# Side-chain swaps in a nanobody against a DUF6869 protein

The target was a DUF6869 domain-containing protein from Alphaproteobacteria: MTEEDIHQLAQDYMGYFTRGADAQQAQFRAVETLWRLCRDDAALGFKVIWEAVNLVEADNMKALAFLGTGPLEDLINFHGGEMLGRLIEAARENANFCVALSCVWRNAVSEQAWGTLDGALPEIRASHGRVQAL

The starting binder was a nanobody, numbered sequentially rather than by an antibody scheme: QVQLQESGGGLVQPGGSLRLSCAASGSISDMIAIGWYRQDPGKGRELVALIFSRRLVDYAGSVKGRFTISRDNAKNTVYLEMSSLKPEDTAVYYCNALRREGRGYLKDFWGQGTQVTVSS

In silico complex, binder last:
């Protein structure tokens, strides 16, 4: 998979939010492809997600939530604690990534993974100055 | 197919309070995001508040500290509690839900809207 292929996959995954409903068919195929990458090649899956968070503005929280409730949950569930540690460090480096990771559902991952996320993310969000409900 | 029905709009004086409700015909616990947009005549819809998880809510800057969004999953209902209302809050308020359909399709559902008017 080339860098252009990775970029195109990220663009297609986010297409509903960047190009509208006409992008849905390409997005459907991208969702299936990214799911397989997250299962079979975590490094490529992560790289596509990283590209995708950088395609949208910080205020496009629906798009970031779509990454959180999909491939980020998949990475956590397929690869466990070492991957979770890498995701948390990515959240320290990138505010949009932090928002996306914050959208992981409690019931979609193990209690241990949830506890780790819940313990780390509030401070990381605060360090980025992201707008949150008080 | 999910149907959203807003209620609770009306006329209120500046500084007043209102509570909007959005009743969903199906489960709201599986939504990627659910909440409220508003629209002035001749303008596009703008974000007011969205819930993504119990600990992650996004508010428009203009309403932060005055509006509170909440949900009751058992009743499939989302609420917007509005206080310290200003004339600039006058708009049609729409309930919105974003749901993943099947394995990858996304669908936005919209209510019909409820009018909120803030004037003396």
């Amino acid at each position: 998979m080339t860098e252009e292929d990775i970029h195109q996959l990220a663009q297609d995954y986010m297409g509903y939010f960047t190009r509208g409903a006409d992008a849905q068919q390409a997005q459907f195929r991208a969702v299936e492809t990214l799911w397989r990458l997250c299962r079979d090649d975590a490094a490529l899956g992560f790289k596509v997600i990283w590209e995708a968070v950088n395609l949208v503005e910080a205020d496009n929280m629906k798009a970031l939530a779509f990454l959180g409730t999909g491939p980020l949950e998949d990475l956590i569930n397929f690869h466990g604690g070492e991957m979770l540690g890498r995701l948390i460090e990515a959240a320290r480096e990138n505010a949009n990534f932090c928002v996306a990771l914050s959208c992981v559902w409690r019931n979609a991952v193990s209690e241990q993974a949830w506890g780790t996320l819940d313990g780390a993310l509030p401070e990381i969000r605060a360090s980025h100055g992201r707008v949150q409900a008080l | 197919q999910v149907q959203l029905q807003e209620s609770g709009g009306g006329l209120v004086q500046p500084g007043g309070s209102l509570r909007l409700s959005c009743a969903a015909s199906g489960s709201i616990s599986d939504m990627i995001a659910i909440g409220w947009y508003r629209q002035d005549p001749g303008k596009g819809r703008e974000l007011v508040a969205l819930i993504f998880s119990r600990r992650l809510v996004d508010y428009a800057g203009s309403v932060k500290g005055r509006f509170t969004i909440s949900r009751d999953n058992a009743k499939n209902t989302v609420y917007l509690e509005m206080s310290s209302l200003k004339p600039e809050d006058t708009a049609v308020y729409y309930c919105n839900a974003l749901r993943r359909e099947g394995r990858g399709y996304l669908k936005d559902f919209w209510g019909q809207g409820t009018q909120v008017t803030v004037s003396s």

The site was largely helical. Target K62 sat among binder A33, Y37, L50, F52, N96, L98 and D108. CDR3 covered the target's aromatic Y16, F17, F28 and F66, while CDR2 lay against target M61 and S102.

All structures and binding effects here were computed, and none was tested experimentally. Each mutant was made from the best design so far, called the reference.

## 1. Y105R

Introducing Y105R into CDR3 sharply decreased predicted affinity. The tyrosine had rested on target Q24 and F28, whereas arginine only grazed target F66, and the binder shifted. A charged side chain probably suited this partly aromatic surface poorly.

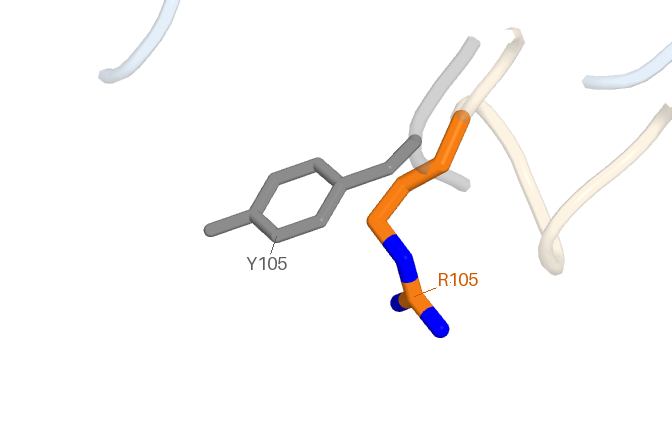
Y105R, with the old binder laid onto the new pose, the old side chain gray and the new orange; target residues, blue elsewhere, are too distant to draw. Throughout, dashed lines are the polar contacts of just the one model drawn; only those that persist from model to model count as bonds in the text.

## 2. I32V/L106M/K107P

Against the reference, this mutant's modeled hold was far looser. In CDR3, L106 had nestled against target Y16, F17 and F66; methionine kept only F66 of these, and P107 made no steady contact. The binder moved, taking CDR1 residue 32 from target A65 to T69 and W105. No single swap could be blamed.

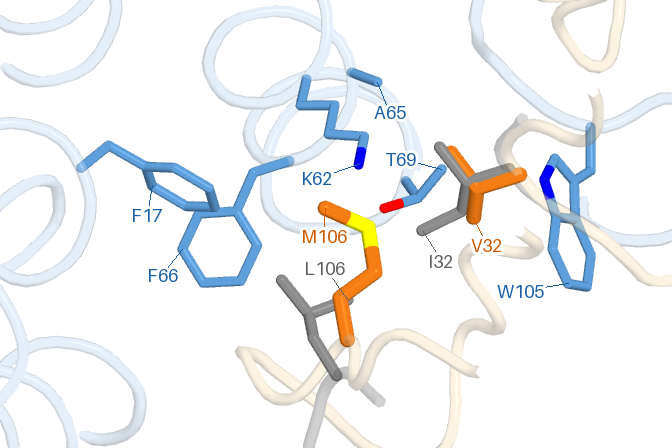
L106M and I32V near target F17, A65, F66, T69 and W105, with the old binder laid onto the new pose.

## 3. D58P/N96M/L106F

The predicted outcome of D58P/N96M/L106F was a large loss of binding. In the reference, CDR2's D58 touched target M61, while CDR3's N96 hydrogen-bonded to target K62 and L106 lay in the aromatic patch. The mutant could not be placed reliably, so it offered no contacts to explain the loss.

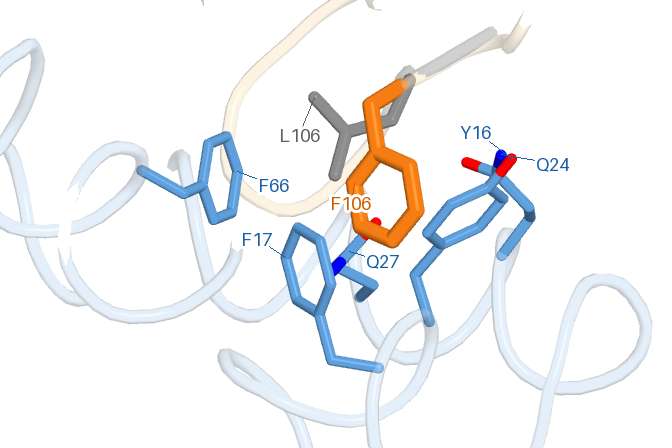
L106F laid onto the earlier pose, beside target Y16, F17 and F66.

## 4. Y59L/L98T/D108N

The Y59L/L98T/D108N form was predicted to grip less tightly. In CDR3, N108 still hydrogen-bonded to target Y16 but lacked the salt bridge to K62. Binder T98 hydrogen-bonded to that lysine but gave up target F17. Either loss could have mattered; CDR2 residue 59 had no steady contact before or after.

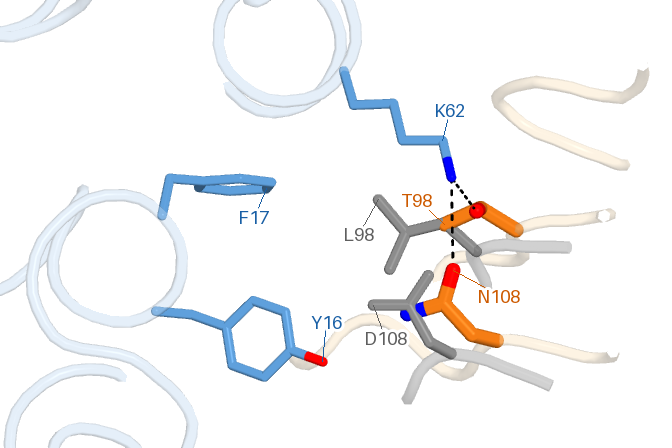
D108N and L98T with target Y16, F17 and K62.

## 5. F52L/S53P/V57I

Introducing F52L/S53P/V57I into CDR2 increased predicted affinity. Leucine kept target M61 and traded K62 and A65 for C103. Proline settled against target A65, C103 and W105, where serine had made no steady contact. Residue 57, previously peripheral, now made a backbone hydrogen bond to target Q132 and touched A133 and L134. The broader nonpolar contact plausibly helped, and all three swaps entered the reference.

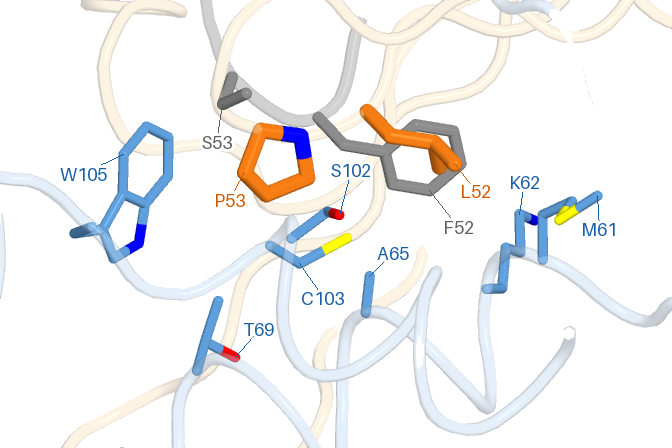
F52L and S53P with target M61, K62, A65, C103 and W105.

## 6. L50M/P53F/N96W

This mutant's computed hold was far looser than the reference's. In CDR2, residue 50 moved from target K62 to M61, and F53 retained only target W105. In CDR3, W96 lost the hydrogen bond to target K62. The binder shifted, perhaps to accommodate the larger rings.

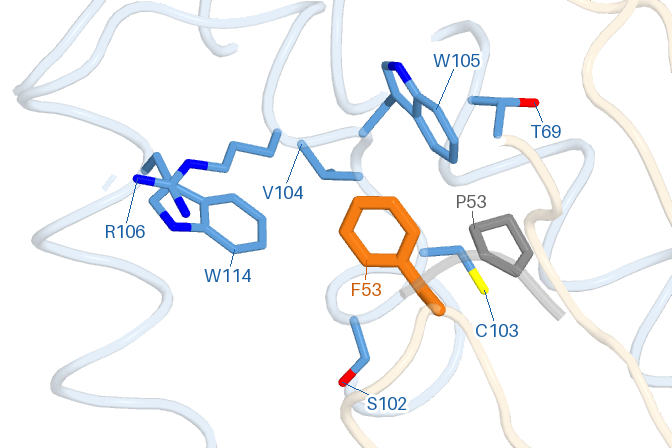
P53F with target T69, C103 and W105.

## 7. P53Y

P53Y alone brought a large predicted loss of binding. Like phenylalanine, tyrosine touched target W105 but not A65 or C103. This CDR2 position apparently needed proline's compact shape or its backbone constraint, neither of which an aromatic side chain offered.

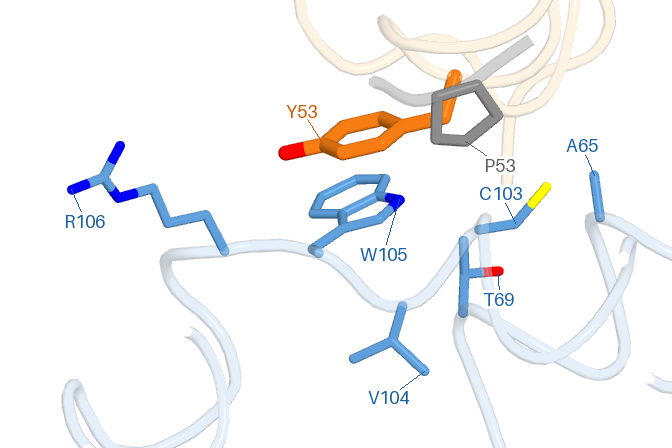
P53Y with target A65, C103 and W105.

## 8. L98Y

The L98Y form gripped far less tightly in the prediction. This CDR3 residue still touched target F17 and K62, but binder A33 and L50 came away from that lysine, and binder I32 from target F66. The larger ring may have displaced its neighbors.

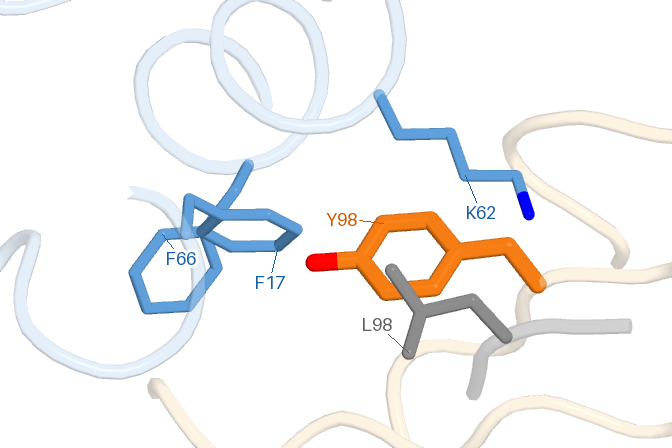
L98Y with target F17, K62 and F66.

## 9. I32V/L98P/L106G

These swaps greatly decreased predicted affinity. In CDR3, P98 traded target F17 and K62 for F66, and G106 offered only a backbone hydrogen bond to target Y16. CDR1's V32 kept target F66 but exchanged A65 and T69 for W105. Removing both leucines likely left the aromatic patch poorly covered.

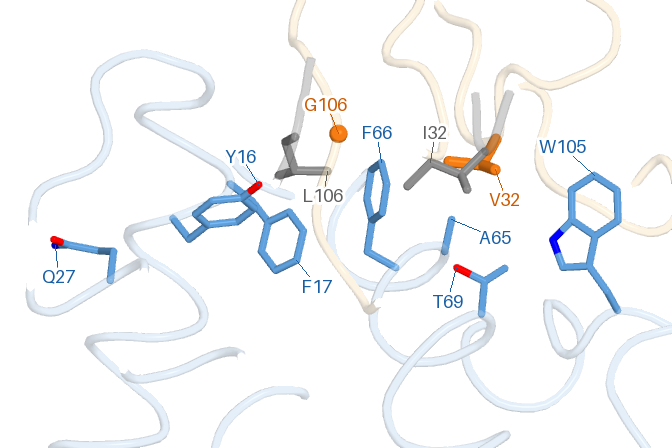
L106G and I32V with target Y16, F17, F66 and W105.

## 10. D58Y

Judged against the reference, D58Y's modeled hold was firmer. The CDR2 tyrosine kept target M61 and added target D59, while binder Y59 reached target Q132. A neutral ring probably suited a methionine with an acidic neighbor better than a carboxylate had. This mutant became the reference.

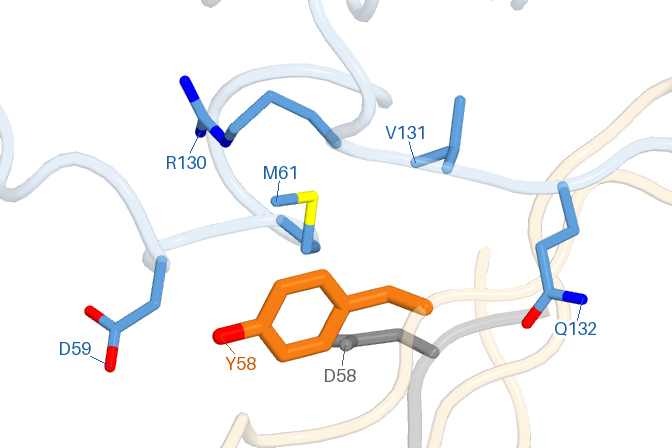
D58Y with target D59, M61 and Q132.

## 11. Y105L

The outcome of Y105L was no real change in predicted binding. The CDR3 leucine kept target Q24 and let go of F28, suggesting that the ring contact was dispensable. The reference stayed as it was.

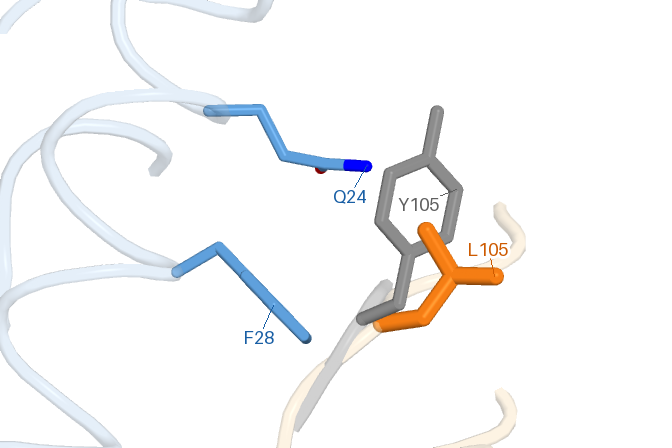
Y105L with target Q24 and F28.

## 12. I32W/R54N/G104N

The I32W/R54N/G104N form was predicted to grip less tightly. CDR2's N54 added hydrogen bonds to the target backbone at S102 and V104, and CDR3's N104 settled on target V31. However, CDR1's W32 exchanged target F66 for C103, and binder R100 lost its bonds to target Y13 and F66 while gaining one to T69. Tryptophan's bulk was a possible cause, though it was not isolated.

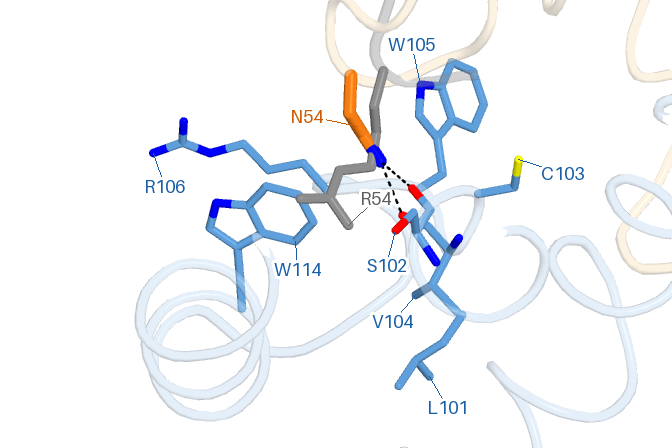
R54N with target S102, V104 and W114.

## 13. D30N/R54N/Y105L

Introducing D30N/R54N/Y105L increased predicted affinity. Binder N54 kept arginine's contact with target W114 and hydrogen-bonded to the target backbone at S102, V104 and R106, a role suited to a short amide. Binder R103 gained a salt bridge to target E32. Since CDR1 residue 30 still only brushed target W105, and Y105L alone had been neutral, N54 seemed the likeliest contributor. All three swaps were carried forward.

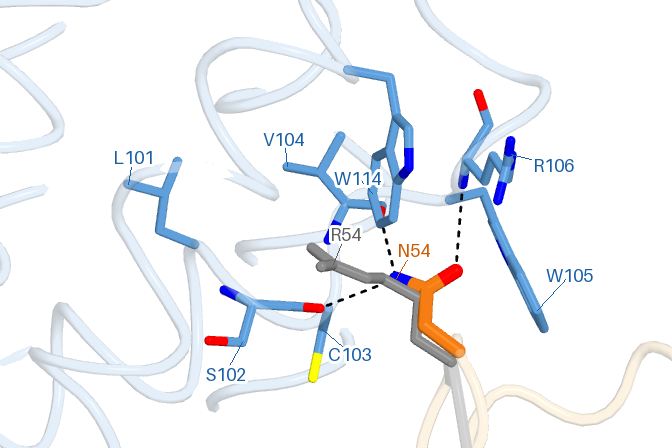
R54N with target S102, V104, R106 and W114.

## 14. S29V/N54V/R55I

This mutant's computed hold was looser than the new reference's. Binder V54 touched target W105, but its nonpolar side chain could not replace asparagine's hydrogen bonds, the probable cost. Binder I55 preserved the backbone pairing with target L134, and CDR1 residue 29 remained peripheral.

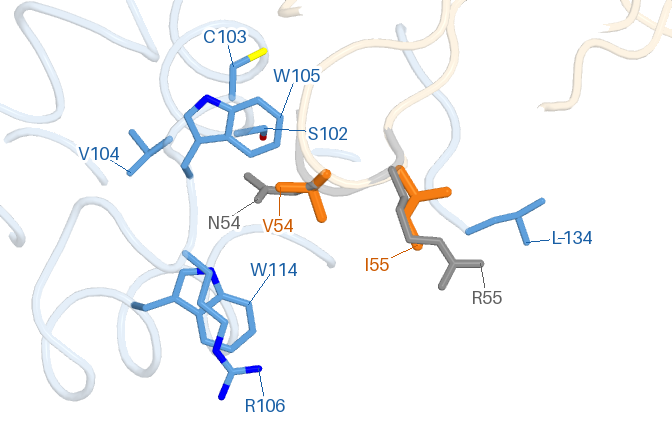
N54V and R55I with target S102, W105, W114 and L134.

## 15. L52F/R103K/D108T

The predicted outcome of L52F/R103K/D108T was a loss of binding. CDR2's F52 touched more of the target, adding K62, A65, V99 and V131. In CDR3, however, K103 lost the salt bridge to target E32, and T108 lost the one to target K62. The extra packing apparently did not compensate.

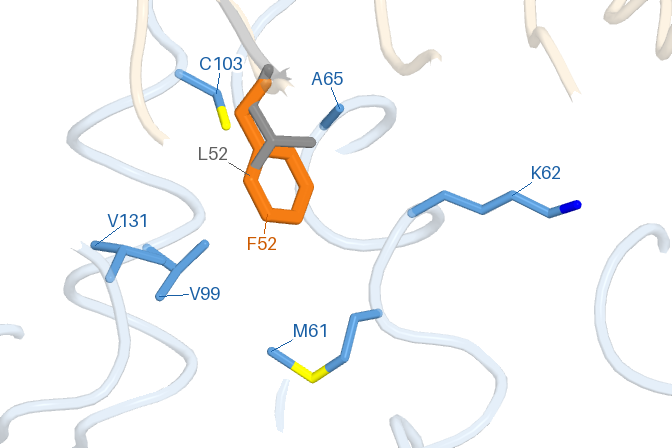
L52F with target M61, K62, A65, V99, C103 and V131.

## 16. M31Q

The M31Q form was predicted to grip about as tightly, and was not kept. Both side chains merely skimmed target W105, consistent with a CDR1 position at the rim of the interface.

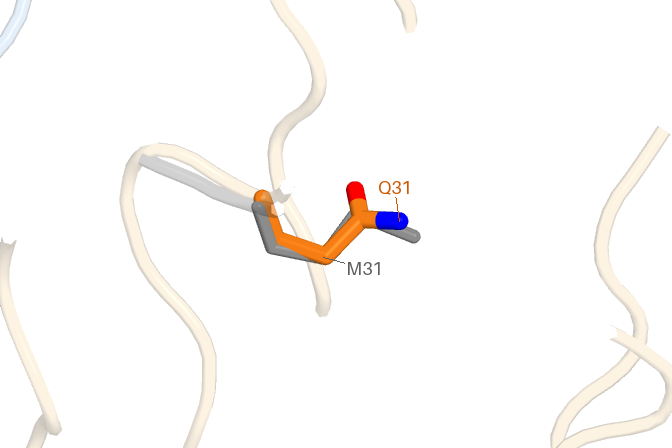
M31Q, with no target residue close enough to draw.

## 17. N30K/R55S/G104R

These swaps left predicted affinity essentially unchanged and were not kept. CDR1's K30 stayed peripheral, and CDR2's S55 retained the backbone bond to target L134. CDR3's R104 engaged target Q27, F28 and V31, where glycine had made little contact, but losses elsewhere, including binder I32 leaving target F66, may have offset this.

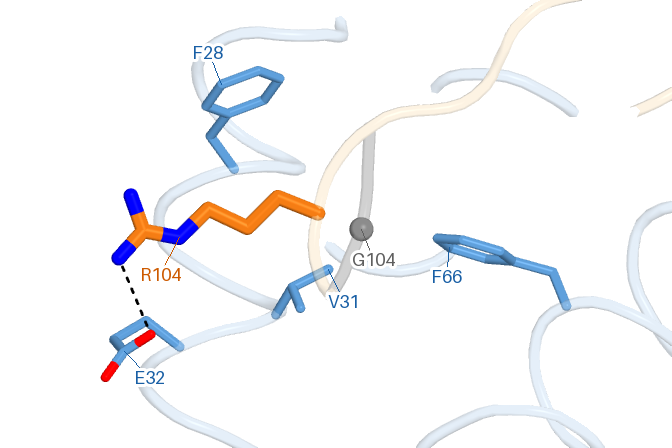
G104R with target F28, V31, E32 and F66.

## What this target wants from a binder

The best design was mutant 13, which carried D30N/F52L/S53P/R54N/V57I/D58Y/Y105L and was predicted to bind far better than the start, with a confidently modeled interface.

Its sequence was: QVQLQESGGGLVQPGGSLRLSCAASGSISNMIAIGWYRQDPGKGRELVALILPNRLIYYAGSVKGRFTISRDNAKNTVYLEMSSLKPEDTAVYYCNALRREGRGLLKDFWGQGTQVTVSS

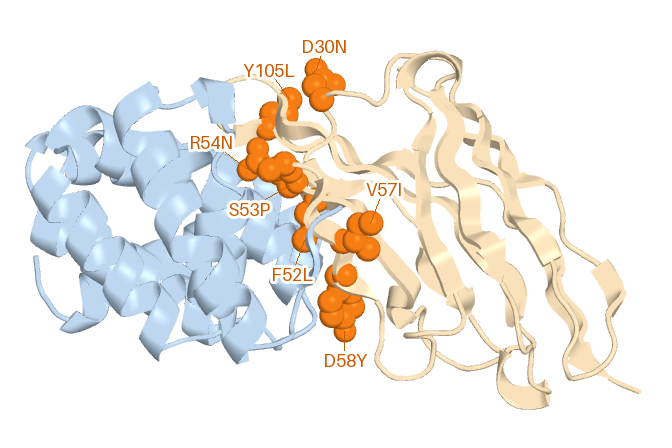
The final complex, with the target pale blue, the binder pale orange and side chains differing from the start as orange spheres.

In CDR2, the predictions favored proline at 53 against target C103 and W105, a short amide at 54 facing the target's backbone, and tyrosine at 58 beside target M61. Aliphatic residues at binder 52 and 57 accompanied a gain, though neither was tested alone. Binder 55 bonded through its backbone and seemed tolerant.

In CDR3, they favored keeping leucines at 98 and 106 on the aromatic patch, N96 and D108 as partners for target K62, R100 bonded to target Y13 and T69, and R103 paired with target E32. Much of that evidence came from combined swaps, as did the case for keeping CDR1's I32. The changes to avoid were aromatic bulk at binder 53 or 98, arginine at 105, and probably any swap that removed the salt bridges or N54's hydrogen bonds.